# Antibody mutations at a strand surface of a Paracoccaceae protein

The binder, an antibody Fv, covers a patch of strands and adjoining loops on a surface antigen domain-containing protein from Paracoccaceae. The patch sets nonpolar side chains among charged and polar ones.

Target sequence: MFKKLFVTALIIVSVSACNLKTYTRDEAPQLFAALDSQPNGYRGEIGNDALFEIIGTKASKTLLCRSVRIATHDSSSSRQYCKIKGGEWK

Starting Fv: VH: EVQLQESGPGLAKPSQTLSLTCSVTGSSVTSDHWNWIRKFPGNKLEYMGYIEPYGLVAYNPSLKSQISITRDTSKNHYYLQLNSVTTEDTATYYCARQIRSTTPYDVWGTGTTVTVSS VL: DIVLTQSPASLPVSLGQRATISCRASKSVTSRGKTYLHWYQQKPGQPPKPLIYLVSKLASGVPARFSGSGSGTDFTLNIHPVEEEDAATYYCQHISGLRRTFGGGTKLEIK

Modelled complex:
Amino acid sequence: MFKKLFVTALIIVSVSACNLKTYTRDEAPQLFAALDSQPNGYRGEIGNDALFEIIGTKASKTLLCRSVRIATHDSSSSRQYCKIKGGEWK
Amino acid sequence: EVQLQESGPGLAKPSQTLSLTCSVTGSSVTSDHWNWIRKFPGNKLEYMGYIEPYGLVAYNPSLKSQISITRDTSKNHYYLQLNSVTTEDTATYYCARQIRSTTPYDVWGTGTTVTVSS
Amino acid sequence: DIVLTQSPASLPVSLGQRATISCRASKSVTSRGKTYLHWYQQKPGQPPKPLIYLVSKLASGVPARFSGSGSGTDFTLNIHPVEEEDAATYYCQHISGLRRTFGGGTKLEIK
């Protein structure tokens, strides 16, 4: 528990320090199509610039969140995208 | 000193799966970008793909339906699998390192020649 | 896809002369002020090795008689003066995001 939380916090700090871009559906259609329909472990590309892997999914009655590892030419980090039912990924 | 060495079958038949191993010493397969590149009999070079430090892979789009790159971090190896080969896959296969995915290939193996022939 | 066209394919040169090798891209390989355009030298029986990176920077141990230049779609490798050990095949390479290709190669031969 504490070890996993510590690792998660460290990853989040690294992402913030690297100014990682938050993608929109228009910028990353392959990523968002995969978030809609693909299982954990699915791998793809964001345009010609980055690699991604869906690494986790967490669901409640009203909220679906998916964790994504994103690797660019100079960094790798995790990002979480969430949506309400019928809503858009944020 | 970082050193790379390819190993493979030397000969394959059309429609078979080609499997190659790169043995890495002097660095970890988890620290850099580990590539496969091949050289055809006409001396043309082709980038095939790489595995990056977190285990994600990038492939040349022309090979995407045939290729798989994996690694074994305990053996410090990485692998190439190329499905459904033809005589046009006859080449010398190299493993090569990039420190980052945009840097030159600064360390190469000696290469292993594979002939695909009936 | 970006195609790199090298010319000439074969380049016979006398010792002491200048060798000029062209690499032309089908699309610009300069993006946001960065040009990941590299040159490699491959001698017979050896794997390729880095020669020039980022258009014009010499790789470690490369003598100053090698130089690179260019921008956008047009790039040049110069060797002056040509020495016997320069007999090799030379390749340019671009890296544009996840896409990277090599030029077709130029074989330098000493006359």

Numbering is sequential along each chain and follows no antibody scheme. All structures are computed models of the complex, so every outcome is a prediction rather than a measurement.

At the start, heavy-chain L56 in CDR-H2 lies against target R43, L51, F52 and E53. Light-chain L98 in CDR-L3 contacts target E45 and the stretch from N48 to L51, and forms a backbone-to-backbone hydrogen bond with N48. CDR-H3 reaches target H73.

## CDR-L3 and the heavy-chain loops

Heavy-chain V57I with light-chain L98G is predicted to bind far worse than the start. Heavy-chain V57 only grazes target R43 and L51, whereas glycine removes the whole of a well-packed leucine side chain. The variant cannot be placed reliably on the target, and the lost packing is the likelier cause.

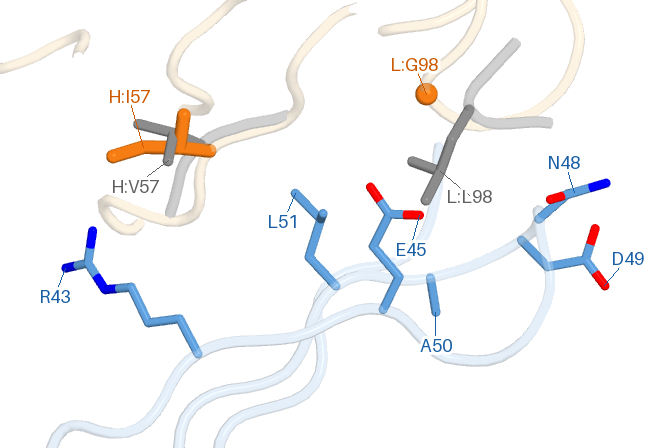
Light-chain L98G and heavy-chain V57I are overlaid on the earlier pose near target R43, N48 and L51, with old side chains gray, new ones orange and target residues blue. Only one of the repeated predictions is pictured each time, with dashes for its possible hydrogen bonds; a bond that most other predictions lack is treated as absent in the text.

With heavy-chain S101G and light-chain L98Y, predicted affinity is far lower, and no dependable binding geometry emerges. Tyrosine may be too bulky for the leucine's place. Glycine replaces a serine that only brushes target H73, but it could loosen CDR-H3.

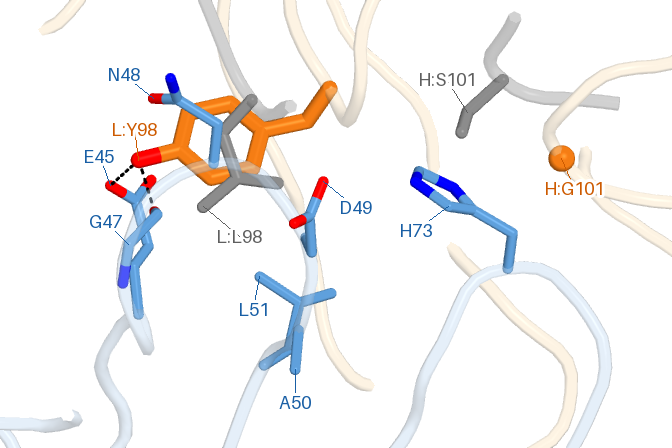
Light-chain L98Y and heavy-chain S101G are shown with target E45, N48, L51 and H73.

Heavy-chain Y54W/Y59N/R100Y plus light-chain G97P is expected to hurt greatly. Of the original residues, only heavy-chain Y54 makes substantial contact, against target R69 and S76. A larger ring there or a rigid proline in CDR-L3 could disturb the fit, but the model is too uncertain to say.

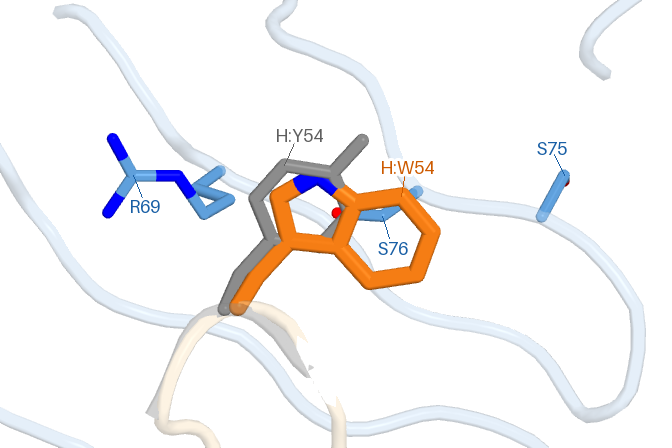
Heavy-chain Y54W is overlaid on the earlier pose beside target R69, S75 and S76.

## Around target H73 and L51

Heavy-chain V57I/T102S is predicted to bind better and becomes the running best. The isoleucine remains marginal to the interface, and the serine keeps threonine's contact with target H73. That histidine gains a backbone hydrogen bond with heavy-chain S101 and packing from light-chain Y36, perhaps because losing a methyl group lets CDR-H3 settle. The tolerance of V57I here also points to L98G as the first variant's problem.

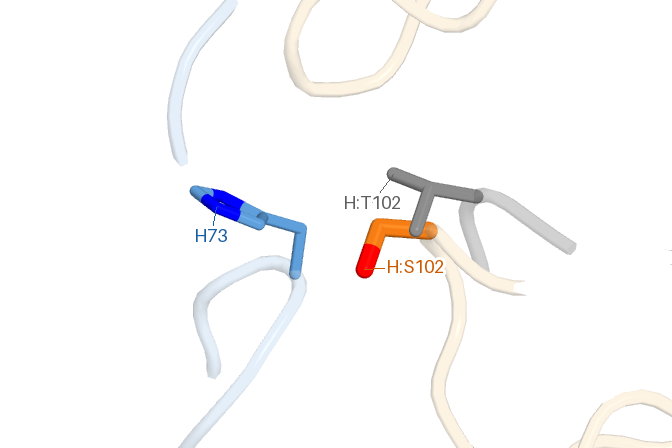
Heavy-chain T102S is shown with target H73.

Combining heavy-chain E52W/S101T with light-chain Y36F/L98F is predicted to destabilize the complex severely. The mutations alter both newly gained partners of target H73 and put larger aromatic groups near target L51. Crowding is plausible, although there is no trustworthy pose to confirm it.

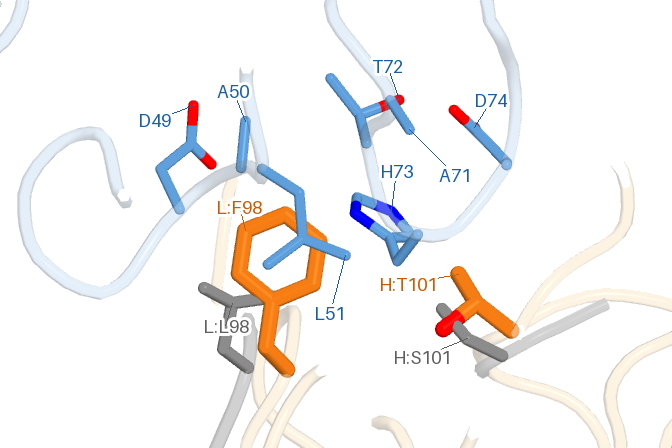
Light-chain L98F and heavy-chain S101T are superimposed on the earlier pose near target A50, L51 and H73.

The variant carrying heavy-chain A58E and light-chain Y36K is far inferior by the score. In the running best, the alanine rests on target L51 and the tyrosine on target H73. The new contacts are unresolved, but long charged side chains are probably poor substitutes for a methyl group and a ring.

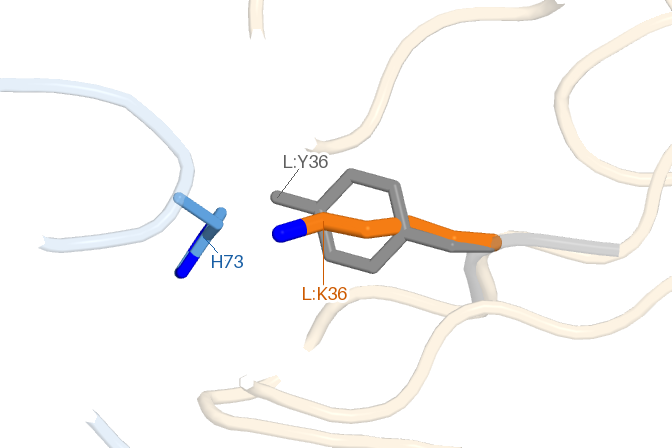
Light-chain Y36K is overlaid on the earlier pose beside target H73.

For heavy-chain Y50P/Y54F/A58G/S101T, predicted affinity is much lower, with no settled placement. The variant removes a hydroxyl near target R69 and S76, deletes the methyl against L51 and adds branching beside H73. Proline and glycine may also reshape CDR-H2, so no single cause stands out.

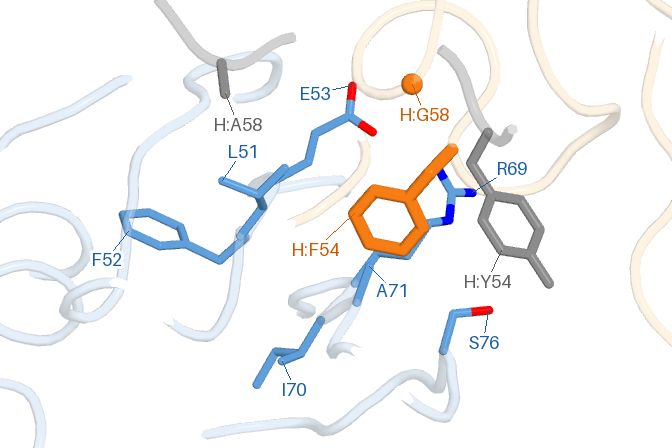
Heavy-chain Y54F/A58G is shown with target L51, R69, A71 and S76.

## The target N48 loop and CDR-H1

Heavy-chain G55N/I57V/P104D with light-chain R99T is expected to help, and is carried forward as the running best. Light-chain T99 gives up arginine's salt bridge to target E45 but keeps a hydrogen bond to N48, which also gains one from the light-chain S96 backbone. Heavy-chain N55 preserves the backbone bond to target R43, position 57 reverts to valine, and position 104 still makes no steady contact.

Heavy-chain E52 now packs against target A71, while heavy-chain S101 and S102 lose their hydrogen bonds and packing at H73. This mixed exchange does not clearly explain the gain.

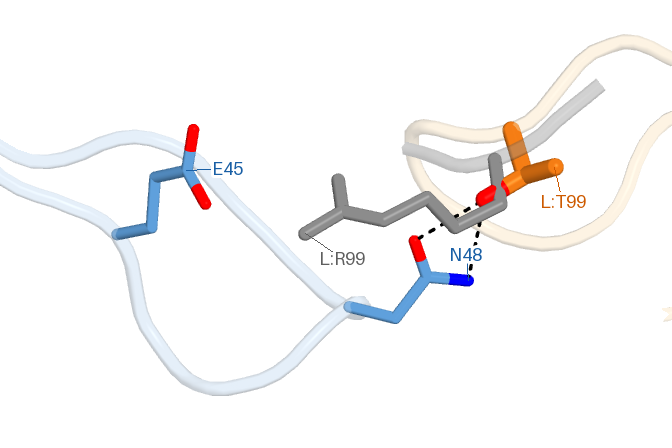
Light-chain R99T is shown with target E45 and N48.

Heavy-chain V29I/H33N, in CDR-H1, is predicted to stabilize the complex and becomes the running best. Position 29 has no steady target contact before or after. Asparagine keeps histidine's hydrogen bond to the target H73 backbone but sheds its packing. Heavy-chain E52 and R100 gain hydrogen bonds to target S76, and R100 also meets target S75. The smaller residue may let its neighbors approach, though the isoleucine could contribute by adjusting the loop.

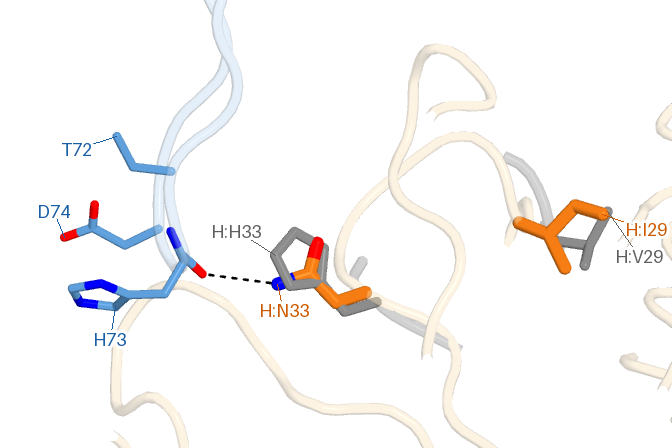
Heavy-chain V29I/H33N is shown with target T72, H73 and D74.

## The strand face and its borders

Heavy-chain L56Y/R100F is predicted to bind far worse than the running best, and its orientation is uncertain. Tyrosine may overfill the leucine's site between target R43 and E53. Phenylalanine cannot reproduce arginine's hydrogen bond to target S76 and seems less suited to the polar D74 and S75.

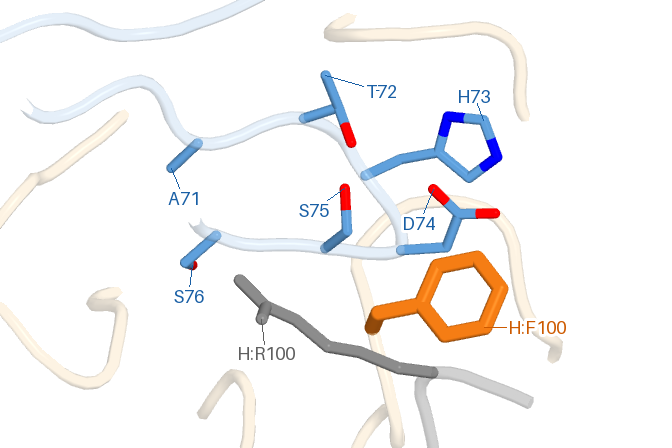
Heavy-chain R100F is superimposed on the earlier pose near target D74, S75 and S76.

Predicted affinity is far lower for heavy-chain V57W with light-chain I95Q/S96H/L98K. The lysine retains the backbone bond to target N48 and adds a salt bridge to E45 and a hydrogen bond to the G47 backbone, but stops packing against N48, D49 and A50. The tryptophan gains contact with target R43, while light-chain positions 95 and 96 interact much as before. The added polar bonds may not repay the loss of leucine's fit and the cost of partly burying a charge.

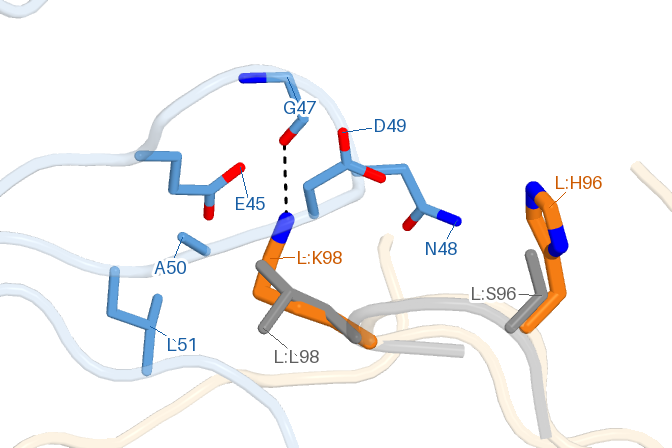
Light-chain S96H/L98K is shown with target E45, G47, N48 and L51.

Heavy-chain L56D with light-chain I95V is expected to hurt badly and yields no reliable complex. The isoleucine only skims target H73, so suspicion falls on the aspartate, which removes nonpolar packing and would put a negative charge near target E53.

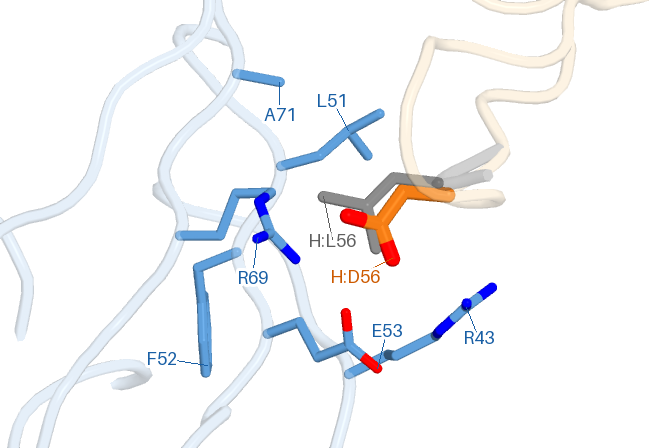
Heavy-chain L56D is overlaid on the earlier pose among target R43, L51, F52 and E53.

Pairing heavy-chain N55Y with light-chain G97S gives a variant that is far inferior by the score. Tyrosine keeps the backbone bond to target R43, and serine packs and hydrogen-bonds with N48, which glycine hardly reached. A backbone bond to target N48 shifts from light-chain S96 to T99, and light-chain Y36 gains a bond to target D74. These contacts do not account for the decline.

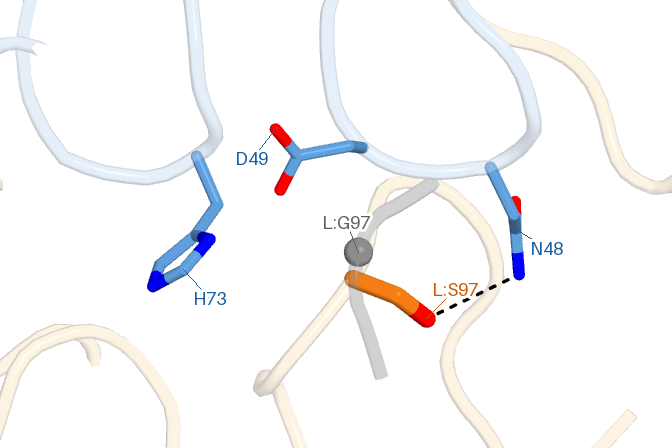
Light-chain G97S is shown with target N48, D49 and H73.

Heavy-chain R100L with light-chain L98M is predicted to bind worse, though by less than the preceding variant. Methionine preserves most of the original contacts, losing target D49. The new leucine still touches target D74 but lacks the S75 packing and S76 hydrogen bond, and heavy-chain N33 loses its bond to target H73. Either mutation could be responsible.

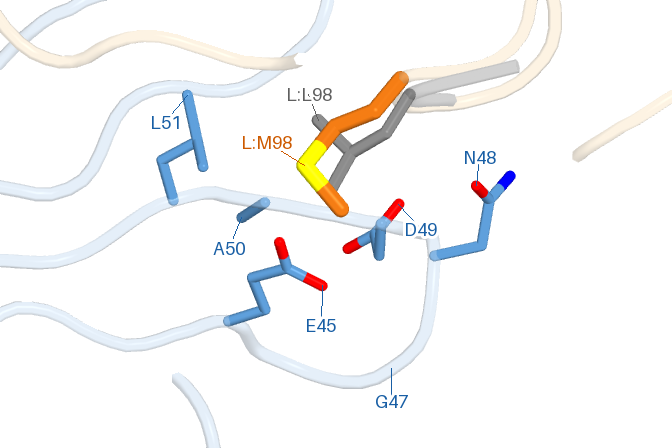
Light-chain L98M is shown with target E45, N48, D49, A50 and L51.

## CDR-H2 near target R69 and A71

Heavy-chain Y54I/L56F is predicted to destabilize the complex greatly. Phenylalanine touches the same residues as leucine, while isoleucine keeps target R69, loses S76 and adds a backbone bond to R43. Heavy-chain E52 trades its target A71 and S76 contacts for a salt bridge with R69. In CDR-L3, a backbone bond to target N48 disappears and one to H73 forms. The altered shapes may push the interface into a less favorable arrangement.

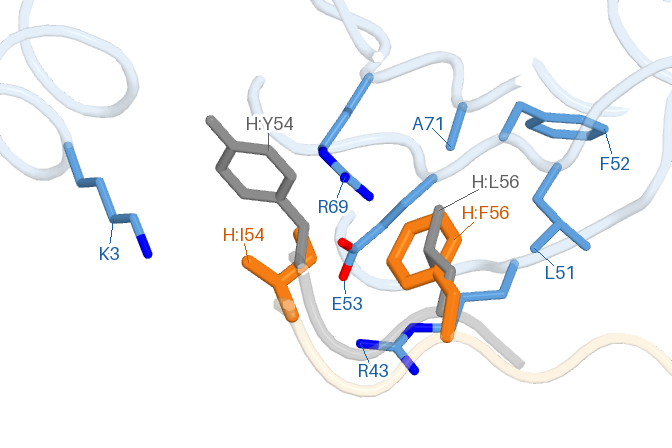
Heavy-chain Y54I/L56F is shown with target R43, L51, F52, E53 and R69.

With heavy-chain E52D/S102E, predicted affinity is much lower. Aspartate keeps the charge but is one methylene shorter, and it loses the hydrogen bond to target S76 while only grazing L51 and A71. Reach therefore appears to matter. Heavy-chain position 102 makes no steady contact in either form, although its new charge could contribute.

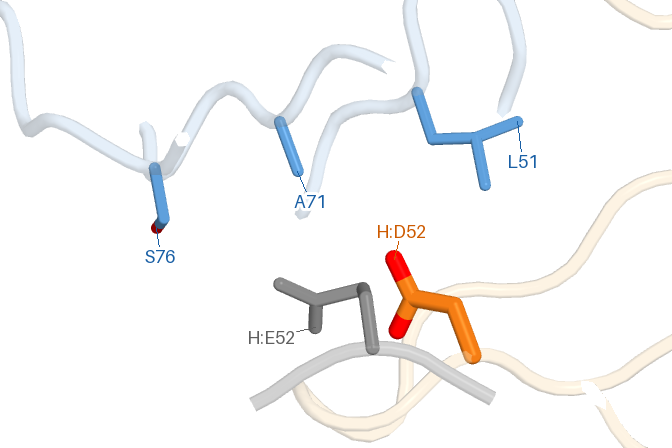
Heavy-chain E52D is shown with target L51, A71 and S76.

## The whole interface

The overall best design carries heavy-chain V29I/H33N/G55N/T102S/P104D and light-chain R99T. It is predicted to bind far better than the start, and its interface is modeled with confidence.

Final Fv: VH: EVQLQESGPGLAKPSQTLSLTCSVTGSSITSDNWNWIRKFPGNKLEYMGYIEPYNLVAYNPSLKSQISITRDTSKNHYYLQLNSVTTEDTATYYCARQIRSSTDYDVWGTGTTVTVSS VL: DIVLTQSPASLPVSLGQRATISCRASKSVTSRGKTYLHWYQQKPGQPPKPLIYLVSKLASGVPARFSGSGSGTDFTLNIHPVEEEDAATYYCQHISGLTRTFGGGTKLEIK

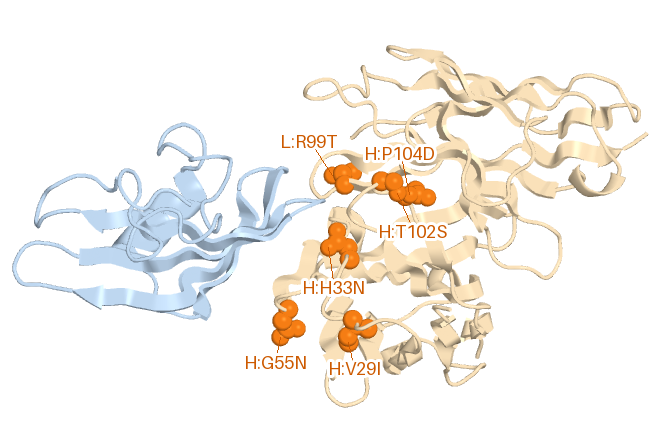
The final complex is shown with the target pale blue, the binder pale orange and side chains that differ from the start as orange spheres.

The predictions favor leucines at heavy-chain 56 and light-chain 98, both against target L51, with a small alanine alongside at heavy-chain 58. Around target S76, they favor tyrosine at heavy-chain 54 and the long polar side chains of heavy-chain E52 and R100. Compact hydrogen-bonding residues suit the target's loops: heavy-chain N33 at H73, supported by heavy-chain Q98 and light-chain Y36, and light-chain T99 at N48. Backbone bonds from heavy-chain 55 to target R43 and from light-chain 96 and 98 to target N48 add to these, as does a salt bridge from heavy-chain framework K64 to target E45.

Because every variant combines mutations, these preferences are inferences. On that evidence, the predictions favor modest changes around an intact nonpolar center. They disfavor aromatic or charged replacements for either leucine, glycine in place of a packing side chain, new prolines in the contact loops, and the loss of side chains that reach target S76.